# Designing an antibody Fv against ribosome-binding factor A

The target is Escherichia coli ribosome-binding factor A: MAKEFGRPQRVAQEMQKEIALILQREIKDPRLGMMTTVSGVEMSRDLAYAKVYVTFLNDKDEDAVKAGIKALQEASGFIRSLLGKAMRLRIVPELTFFYDNSLVEGMRMSNLVTSVVKHDEERRVNPDDSKED

The starting Fv, numbered sequentially along each chain, is: VH: QVQLVQSGAEVKKPGSSVKVSCKASGGSISDTPTSWVRQAPGQGLEYLGWIFPEDGFTKYNEKFKGRVTITADKSTSTAYMELSSLRSEDTAVYYCARNTGTTVPDEERFAYWGQGTMVTVSS VL: DVVMTQSPLSLPVTLGQPASISCRSSQSYAGSYIGYFLYWFQQRPGQSPRRLIYKASTLDSGVPDRFSGSGSGTDFTLKISRVEAEDVGVYYCMQSFQSPYTFGQGTKLEIK

Co-folded model of the target and the binder:
Amino acid sequence: MAKEFGRPQRVAQEMQKEIALILQREIKDPRLGMMTTVSGVEMSRDLAYAKVYVTFLNDKDEDAVKAGIKALQEASGFIRSLLGKAMRLRIVPELTFFYDNSLVEGMRMSNLVTSVVKHDEERRVNPDDSKED
Amino acid sequence: QVQLVQSGAEVKKPGSSVKVSCKASGGSISDTPTSWVRQAPGQGLEYLGWIFPEDGFTKYNEKFKGRVTITADKSTSTAYMELSSLRSEDTAVYYCARNTGTTVPDEERFAYWGQGTMVTVSS
Amino acid sequence: DVVMTQSPLSLPVTLGQPASISCRSSQSYAGSYIGYFLYWFQQRPGQSPRRLIYKASTLDSGVPDRFSGSGSGTDFTLKISRVEAEDVGVYYCMQSFQSPYTFGQGTKLEIK
């Protein structure tokens, strides 16, 4: 009877799967390629909001990453509606999308000096600013 | 029954800041979002943002472009809204509102409202 | 931003007669769950707003049963079966479906 996760974490795991399906099947915005990956979901304890972390396979272009996040934020109400239907939730959390910079940081640390010199570190798309929304 | 009591009316000059408080009695603030709404004289209601005090997560109406800061002090069951770089069009009654509680997830936002705080911005 | 459009904006009503207020959301493809995020508030003269209805149709505690809410998709309605003098005030719909939360313009209910 010991639980590995609380209820918010179990819901978050299911949401990660469902959001990924919605992005693949229902979102037709050209700013979002077929290669958008949902890397994580963090839920509040009261299930009222969720942070959704994404990566893009072709994230070399910082402007394209910003456009992708903007497209997700503009579609958040539509995604939320589909998510509620898919999961039969009584309370559907409000969604906020963030670019997951953890993979990009790992690649930057492993790249050769020449490659690192050419990328713009001041322009990383990983702002820790939860107040922007 | 939860009651929300706000700080008193304020008169401010353009360019200054105002910080309005909202104290909850009869319950904890930490388990439910607190929202802020304003109403200019003779106008409708305009949403400013909300905070979830348990983890400090905030969400703001982008219209205010970083002028609004919402905070909470769980030990005093008090939420705060600070609006900076005040303009005459910021003259309004500012309200706080809260959900019912964290253990009843099918009740949604704006269940309880404070009495309002008049903020007048004049030169 | 989602625009909430109320109709009418001014509603003079004879005591004891029904009143009906419409609210339409600019979000045209919202599913059956948008009603979970649709609220009605009453603001009596000189008072704070008071929640009347949440989830489009659920009456808040202490709200008289002459009030009712209905609707789906983008179109929602608040009805008062028999208007009483205490019902004078401004009525707002609101959506919390998408940030920023937005209110309708308000409908001022007055007794003729």

Every structure and outcome here is a computed prediction, and none comes from a measurement.

## Mutant 1

What happens when the light chain takes p.Ala30His and p.Phe37Asp in CDR-L1 and p.Phe97Trp in CDR-L3? The starting design, our baseline, has no reliable placement on the target, so the old residues have no contacts we can name.

Predicted stability is just as poor, and the baseline stands. Adding an imidazole, trading one ring for an acid and enlarging another leaves the placement unresolved.

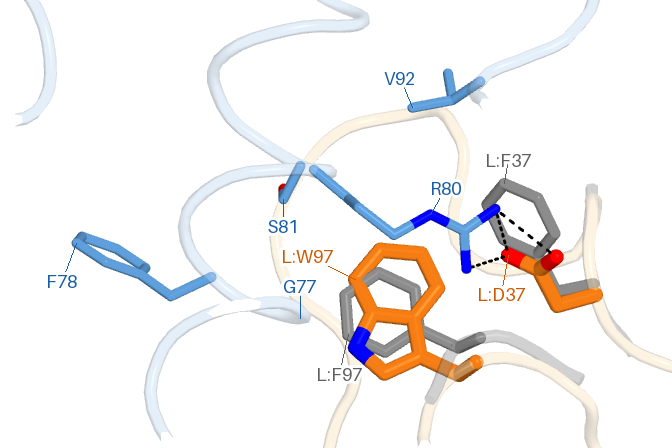
Light-chain p.Phe97Trp and p.Phe37Asp are shown with target Phe78, Arg80 and Val92, with old side chains gray, new ones orange and target residues blue. These views use one predicted model apiece and draw its polar contacts as dashes; some don't hold up in repeat predictions, and the text doesn't count them.

## Mutant 2

How does the design respond to heavy-chain p.Phe52Asp in CDR-H2, together with light-chain p.Tyr29Phe and p.Ala30Val in CDR-L1? The first swaps an aromatic ring for a negative charge, while the others make their loop more hydrophobic.

The set is predicted to neither stabilize nor destabilize the complex. No dependable interface appears, and the substitutions are dropped.

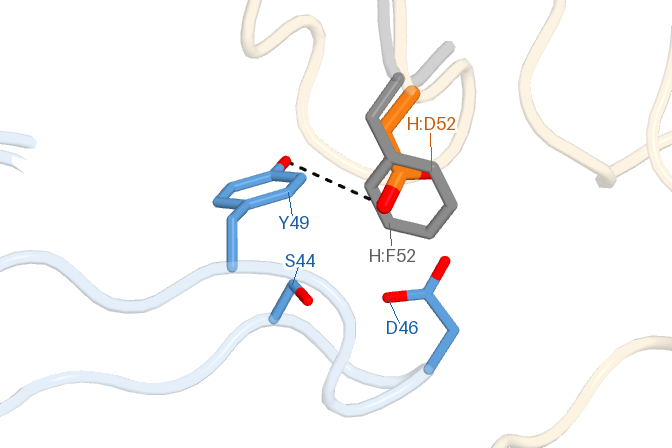
Heavy-chain p.Phe52Asp appears with target Ser44, Asp46 and Tyr49.

## Mutant 3

What does light-chain p.Phe97Thr do alone? It replaces a broad ring in CDR-L3 with a short, branched side chain that can hydrogen-bond.

The prediction is no better than before. Like the larger tryptophan in mutant 1, threonine leaves the Fv without a settled position, and it is not kept.

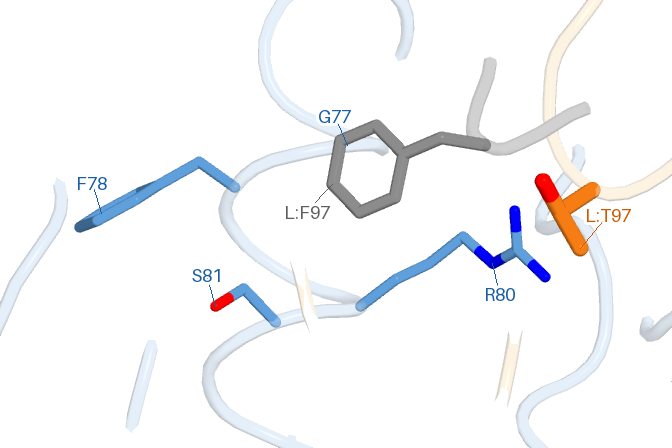
Light-chain p.Phe97Thr is drawn with target Gly77, Phe78, Arg80 and Ser81.

## Mutant 4

What about the neighboring CDR-L3 position, with light-chain p.Ser96Asp? A small neutral hydroxyl gives way to a carboxylate, which is costly to bury without a partner.

Modelled stability remains equally low. No trustworthy partner for the new charge can be identified, so the baseline retains serine.

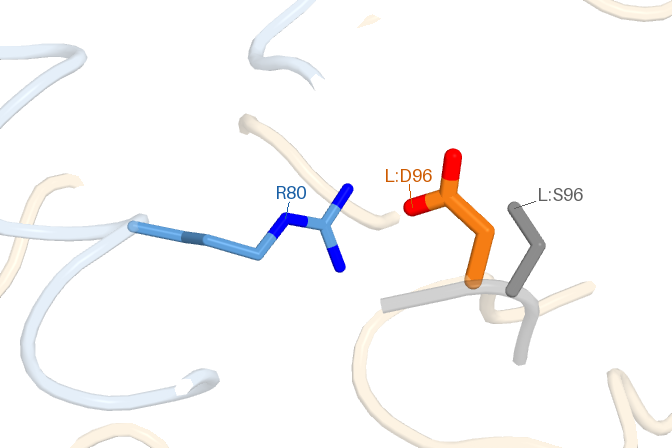
Light-chain p.Ser96Asp is shown with target Arg80.

## Mutant 5

What comes of combining heavy-chain p.Glu54Asp with light-chain p.Tyr33Phe and p.Ser99Thr? These conservative substitutions shorten an acid in CDR-H2, remove a hydroxyl from CDR-L1 and add a methyl group to CDR-L3.

They make no predicted difference to the complex. Its arrangement is still uncertain, and none is carried forward.

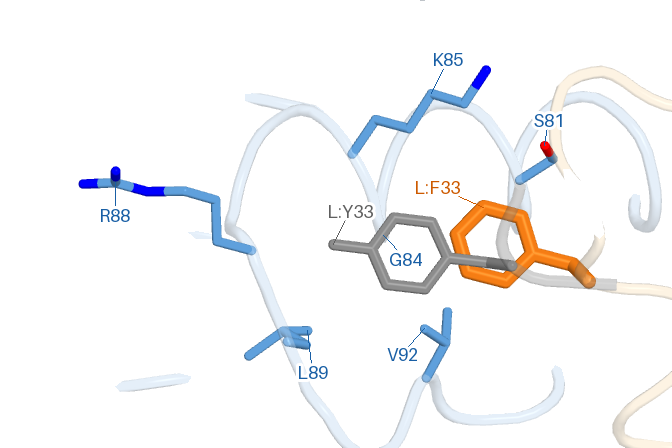
Light-chain p.Tyr33Phe appears with target Gly84, Lys85, Leu89 and Val92.

## Mutant 6

How do heavy-chain p.Asp31Asn and p.Arg109Ser fare alongside light-chain p.Tyr36Ile? CDR-H1 loses a negative charge, CDR-H3 loses a positive one, and a CDR-L1 ring becomes a branched aliphatic group.

This mutant is predicted to fare as poorly as the baseline, which stays. Removing these charges brings no credible interface into view.

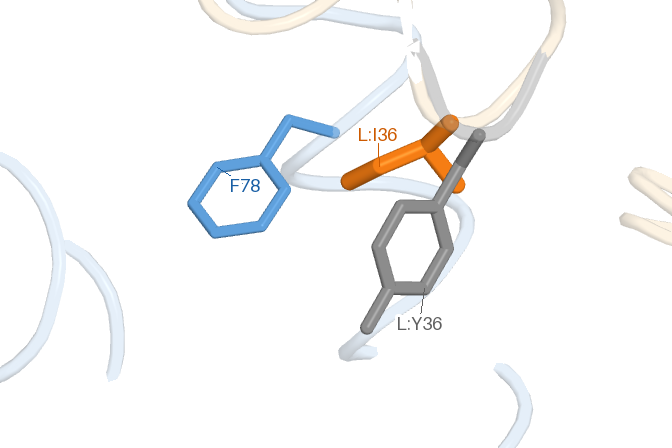
Light-chain p.Tyr36Ile is shown with target Phe78, the old binder overlaid on the new pose.

## Mutant 7

What follows from heavy-chain p.Pro105Ile with light-chain p.Tyr29Phe and p.Ser99Arg? Losing proline can loosen the CDR-H3 backbone, while CDR-L1 sheds a hydroxyl and CDR-L3 gains a long cationic side chain.

No stabilization is predicted, and no further loss. The docking is too uncertain to interpret, and the set is discarded.

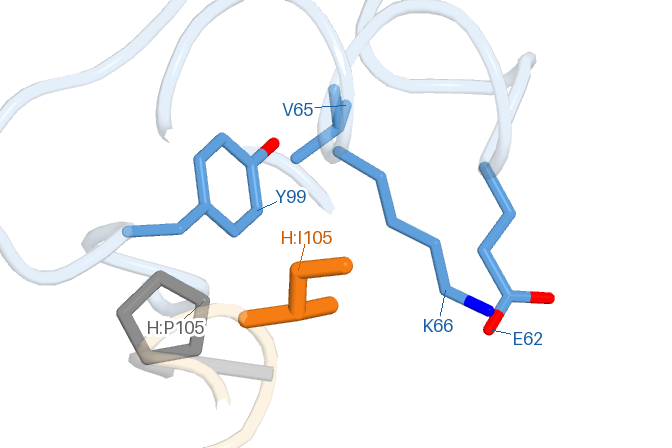
Heavy-chain p.Pro105Ile is drawn with target Glu62, Val65, Lys66 and Tyr99, the old binder superimposed on the new pose.

## Mutant 8

What is the effect of light-chain p.Tyr33Trp in CDR-L1? Tryptophan offers a wider aromatic face and donates a hydrogen bond through a ring nitrogen instead of a hydroxyl.

The computed outcome is unchanged. Extra surface here is not enough to anchor the Fv, so tyrosine remains.

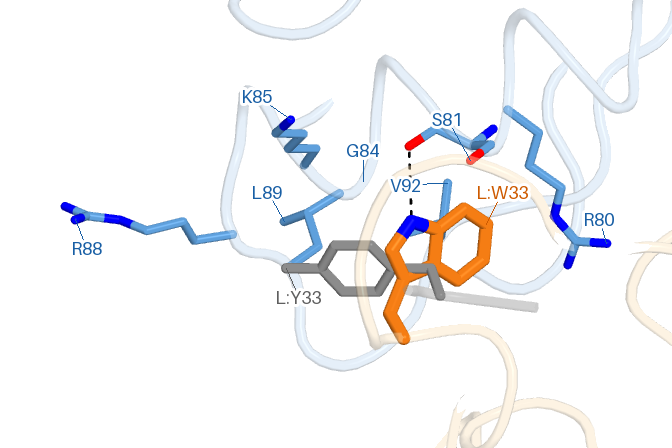
Light-chain p.Tyr33Trp appears with target Arg80, Gly84, Leu89 and Val92.

## Mutant 9

What happens with heavy-chain p.Phe52Lys plus light-chain p.Ser32Phe and p.Phe37Met? CDR-H2 gains a positive charge, and CDR-L1 acquires a ring at one position while exchanging another for a flexible thioether.

Predicted stability stays at its low level, and the baseline holds. Neither this lysine nor the aspartate of mutant 2, each with its companions, yields a well-defined complex.

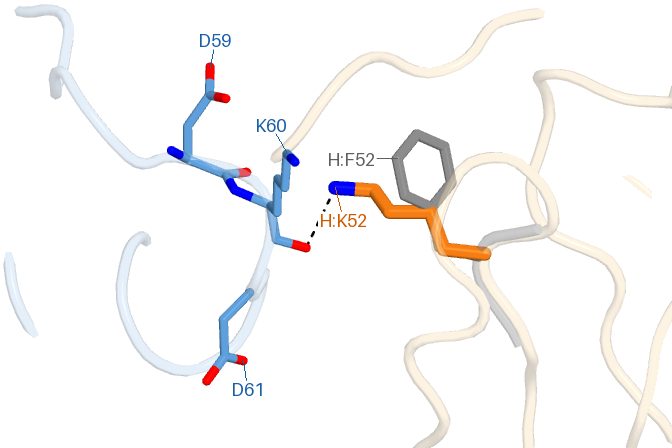
Heavy-chain p.Phe52Lys is shown with target Asp59, Lys60 and Asp61, the old binder laid over the new pose.

## Mutant 10

How does light-chain p.Tyr36Arg affect the design? It replaces a CDR-L1 phenol with a guanidinium group, which can pair with acids or backbone carbonyls.

The substitution is predicted to be neutral and is set aside. The Fv still lacks a convincing position on the target.

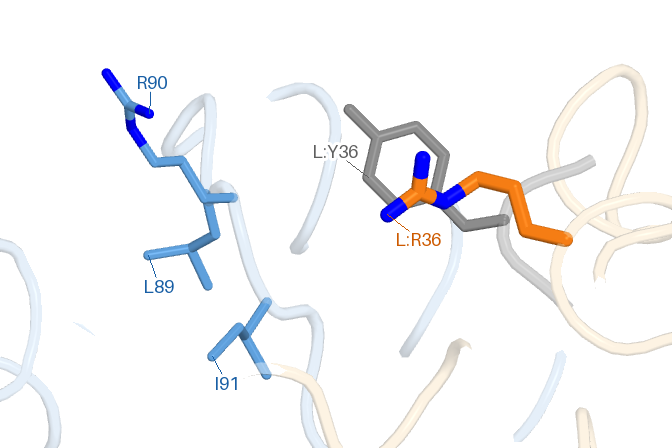
Light-chain p.Tyr36Arg is drawn with target Leu89, Arg90 and Ile91.

## Mutant 11

And what of the opposite charge, light-chain p.Tyr36Asp? Aspartate is also much shorter than tyrosine and holds its charge close to the loop backbone.

The modelled complex is no more or less stable, so the baseline is kept. With neither charge giving a reliable structure, we cannot tell which this position prefers.

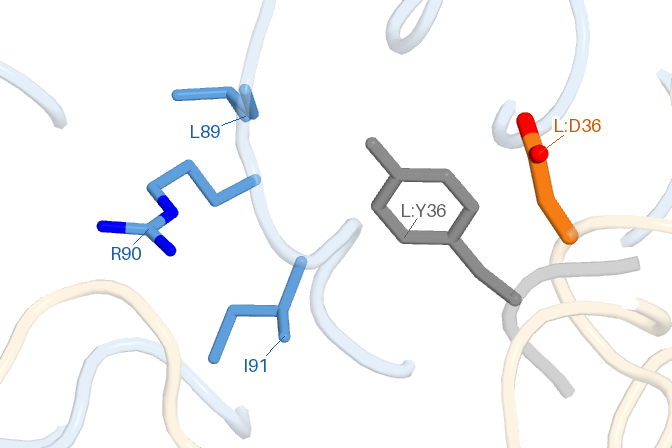
Light-chain p.Tyr36Asp is drawn with target Leu89, Arg90 and Ile91.

## Mutant 12

What do light-chain p.Tyr29Val, p.Tyr33Glu and p.Phe97Tyr do together? CDR-L1 gives up two rings for a small hydrophobe and an acid, while the CDR-L3 ring gains a hydroxyl.

They leave the prediction as weak as it is without them. No contacts can be assigned, and the original residues stay.

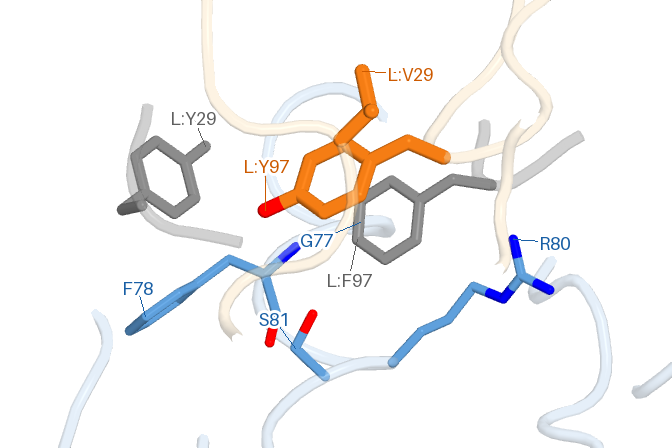
Light-chain p.Phe97Tyr and p.Tyr29Val appear with target Gly77, Phe78, Arg80 and Ser81.

## Mutant 13

What results from heavy-chain p.Thr58Pro with light-chain p.Tyr33Phe and p.Tyr36Asp? Proline restricts the CDR-H2 backbone and removes an amide donor, while CDR-L1 loses hydroxyls and gains a negative charge.

Neither stabilization nor destabilization is predicted. The Fv's orientation remains in doubt, and the baseline is unchanged.

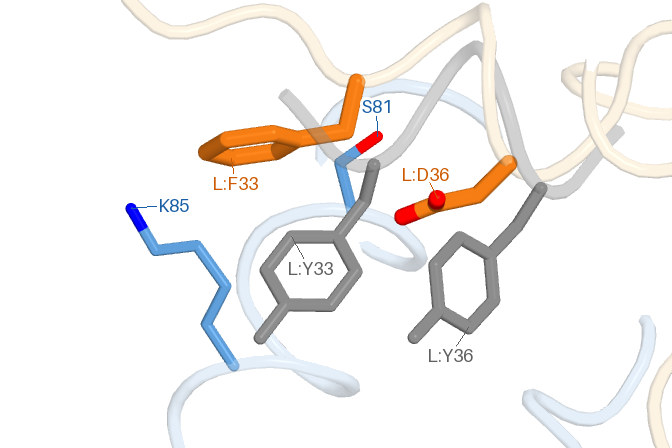
Light-chain p.Tyr33Phe and p.Tyr36Asp are shown with target Ser81 and Lys85, the old binder overlaid on the new pose.

## Mutant 14

How does heavy-chain p.Phe57Ile fare? This CDR-H2 position stays hydrophobic, but its flat ring becomes a smaller, branched shape.

It matches the baseline's poor predicted stability and is not retained. Reshaping the side chain this way produces no definite interface.

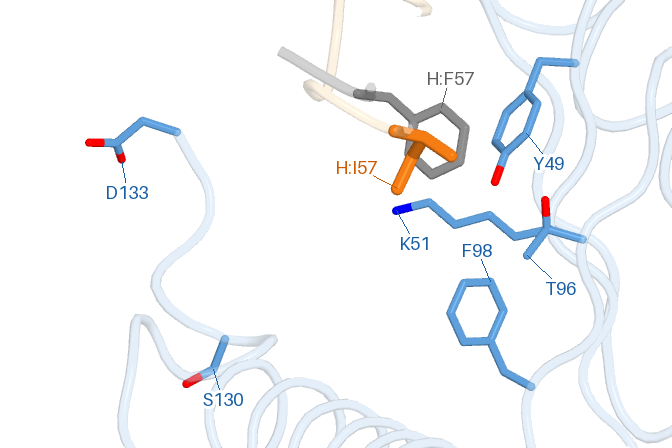
Heavy-chain p.Phe57Ile appears with target Tyr49, Lys51, Thr96 and Phe98.

## Mutant 15

What comes of heavy-chain p.Asp55Tyr with light-chain p.Gln27Asn and p.Phe37Tyr? A CDR-H2 acid becomes aromatic, while in CDR-L1 an amide shortens and a ring gains a hydroxyl. None of the old residues has dependable contacts.

The combination is predicted to stabilize the complex greatly, and it becomes the baseline. The Fv now has a defined position. Heavy-chain Tyr55 rests against target Ser44 and hydrogen-bonds to the backbone of target Arg45. Light-chain Tyr37 lies against target Arg80 and hydrogen-bonds to the backbone of target Val92, while light-chain Asn27 makes no lasting contact.

The tyrosines plausibly fasten the Fv at separate patches, since each combines a packing surface with a directional hydrogen bond to a target loop. Because the three substitutions arrive together, none can take individual credit.

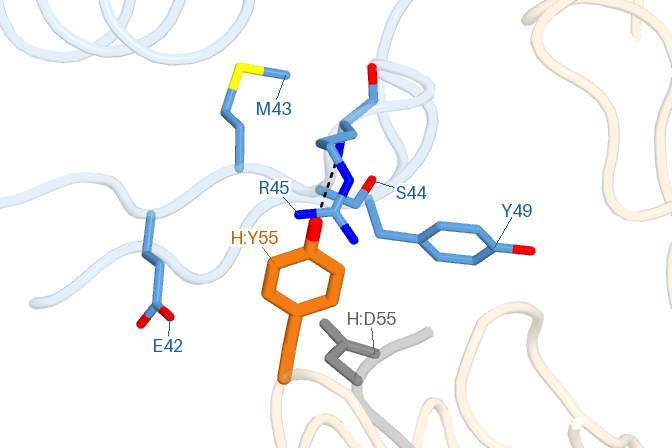
Heavy-chain p.Asp55Tyr is shown with target Glu42, Met43, Ser44, Arg45 and Tyr49.

## Mutant 16

What does heavy-chain p.Glu108Asn do? In the baseline, this CDR-H3 glutamate has no persistent contact with the target, and its replacement is shorter and uncharged.

Asparagine is predicted to stabilize the complex and joins the baseline. It makes no steady contact either, so direct interactions do not explain the gain. An effect on loop shape or local charge is possible but unconfirmed.

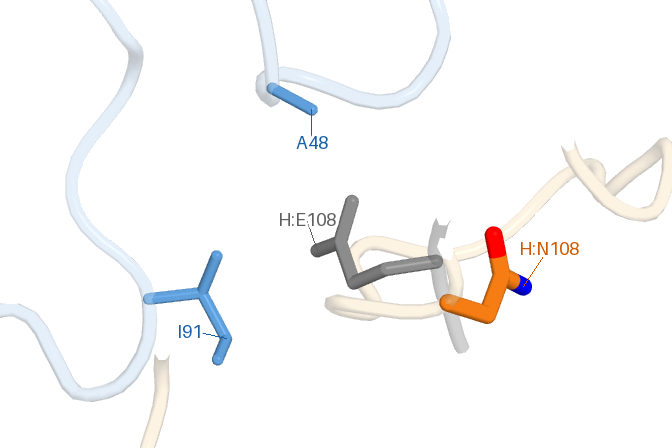
Heavy-chain p.Glu108Asn is drawn with target Ala48 and Ile91.

## Mutant 17

How does the complex respond to heavy-chain p.Pro33Thr in CDR-H1 with p.Phe52Val and p.Phe57Trp in CDR-H2? All three old residues sit against Tyr49 on a target strand, and Phe57 also meets target Glu42 and Lys51.

The prediction is a more stable complex, and all three are carried forward. Heavy-chain Thr33 keeps the packing against target Tyr49 and adds a hydrogen bond to it, and the smaller Val52 still touches that residue. Heavy-chain Trp57 retains the phenylalanine's partners and extends to target Met43 and Ser44.

Elsewhere, heavy-chain Asn99 loses its hydrogen bond to target Tyr49. Close approaches between positive charges also disappear: heavy-chain Arg109 with target Arg80, and light-chain Lys55 with target Arg90. Broader packing and less repulsion may both contribute, though this mutant cannot separate them.

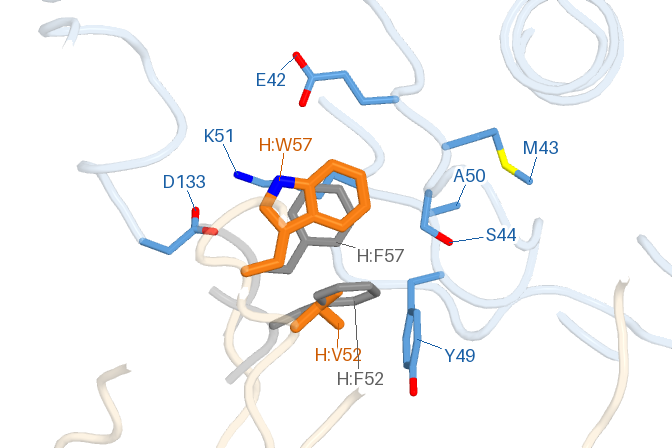
Heavy-chain p.Phe57Trp and p.Phe52Val appear with target Glu42, Met43, Ser44, Tyr49 and Lys51.

## Mutant 18

What happens when heavy-chain p.Trp57Phe restores the earlier ring while Thr33 and Val52 stay? The baseline tryptophan spans target Glu42, Met43, Ser44, Tyr49 and Lys51.

The reversal is predicted to destabilize the complex, so tryptophan remains. Phenylalanine touches target Tyr49, Ala50 and Lys51 but misses the stretch from Glu42 to Ser44. Heavy-chain Trp50 also loses its packing and hydrogen bond with target Glu94, and heavy-chain Glu54 loses its salt bridge to target Arg45.

Heavy-chain Tyr55 gains packing and a hydrogen bond with target Arg45, and heavy-chain Asp106 forms a salt bridge with target Arg90, but these evidently do not compensate. This single substitution isolates the value of Trp57, whose larger ring probably both covers more target surface and helps position its neighbors.

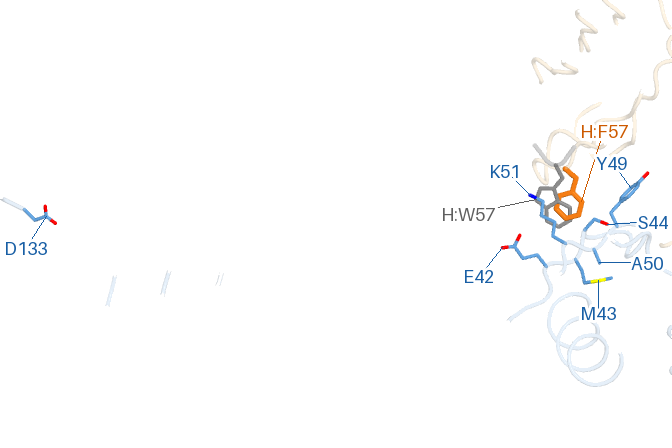
Heavy-chain p.Trp57Phe is shown with target Glu42, Met43, Ser44, Tyr49, Ala50 and Lys51.

## Mutant 19

What is the effect of heavy-chain p.Trp50Ala and p.Tyr55Trp with light-chain p.Tyr36Gln? In CDR-H2, Trp50 lies against target Tyr49 and Glu94 and hydrogen-bonds to the latter, while Tyr55 engages target Ser44 and the Arg45 backbone. In CDR-L1, Tyr36 only grazes target Arg90.

Together they destabilize the predicted complex, and the baseline stands. The Fv shifts on the target. Heavy-chain Ala50 scarcely reaches target Tyr49, and heavy-chain Trp55 spreads across target Glu42, Met43, Ser44, Tyr49 and Lys51 without the backbone hydrogen bond. Light-chain Gln36 merely brushes target Leu89, Arg90 and Val92.

Heavy-chain Asp31 gains contact with target Arg45, as do heavy-chain Thr32 and Thr33 with target Asp46. However, the heavy chain loses the Thr33 hydrogen bond to target Tyr49, the Glu54 salt bridge to target Arg45 and the Trp57 packing against target Glu42. Removing Trp50 may take away a support, and Trp55 may compete for the surface Trp57 covers, but neither cause is isolated.

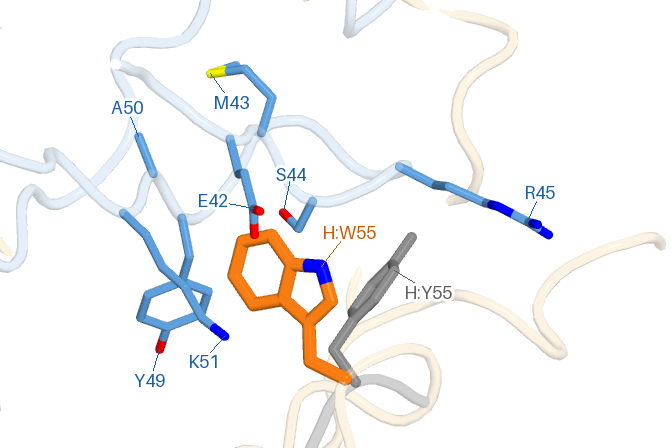
Heavy-chain p.Tyr55Trp is drawn with target Glu42, Met43, Ser44, Arg45, Tyr49 and Lys51.

## What the predictions favor

The best design is mutant 17, predicted to form a far more stable complex than the starting Fv. It carries heavy-chain p.Pro33Thr, p.Phe52Val, p.Asp55Tyr, p.Phe57Trp and p.Glu108Asn, with light-chain p.Gln27Asn and p.Phe37Tyr.

Its sequence is: VH: QVQLVQSGAEVKKPGSSVKVSCKASGGSISDTTTSWVRQAPGQGLEYLGWIVPEYGWTKYNEKFKGRVTITADKSTSTAYMELSSLRSEDTAVYYCARNTGTTVPDENRFAYWGQGTMVTVSS VL: DVVMTQSPLSLPVTLGQPASISCRSSNSYAGSYIGYYLYWFQQRPGQSPRRLIYKASTLDSGVPDRFSGSGSGTDFTLKISRVEAEDVGVYYCMQSFQSPYTFGQGTKLEIK

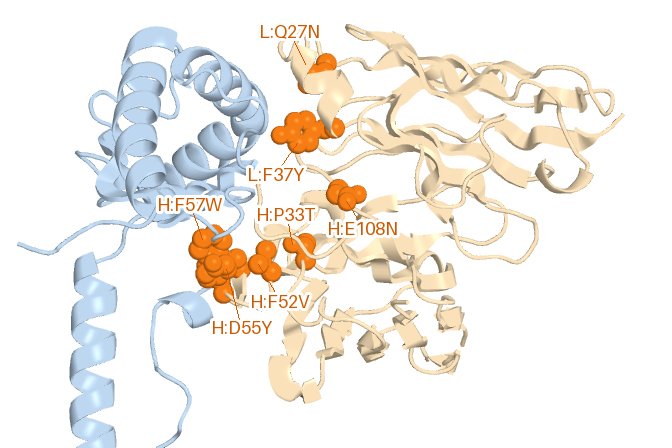
The whole final complex shows the target in pale blue and the binder in pale orange, with side chains that differ from the start as orange spheres.

On the target's strands, the predictions favor surrounding Tyr49 and Glu94 with both packing and polar partners. Heavy-chain Thr33, Trp50, Val52, Trp57 and Arg109 gather around target Tyr49, with the threonine and arginine supplying hydrogen bonds. Target Glu94 takes salt bridges from heavy-chain Lys59 and Arg109 and hydrogen bonds from heavy-chain Trp50 and light-chain Tyr101. That lysine also bonds to target Thr96 and the Leu95 backbone. In the target's loops, heavy-chain Glu54 and Tyr55 hold Arg45, and heavy-chain Pro105 offers a nonpolar surface to Leu47 and Ile91.

Along the target's helix and the loop after it, the modelled interface relies largely on light-chain aromatics. Tyr29 covers target Gly77 and Phe78, and Phe97 covers target Gly77, Arg80 and Ser81. Light-chain Tyr33 bonds to the target backbone at Gly84 and Leu89, and light-chain Gln98 bonds to target Ser76 and the Gly77 backbone. Target Arg80 is hydrogen-bonded by light-chain Tyr37 and by the backbone of light-chain Ser96 and Phe97.

The best-isolated preferences are tryptophan over phenylalanine at heavy-chain 57 and asparagine over glutamate at heavy-chain 108. Tyrosines at heavy-chain 55 and light-chain 37 are favored as part of a set, and substitutions tried only on an unplaced Fv say little about this interface. The predictions argue against shrinking heavy-chain Trp57, against replacing heavy-chain Trp50 and Tyr55 and light-chain Tyr36 together as in mutant 19 and, more tentatively, against crowding positive charges near target Arg80 and Arg90.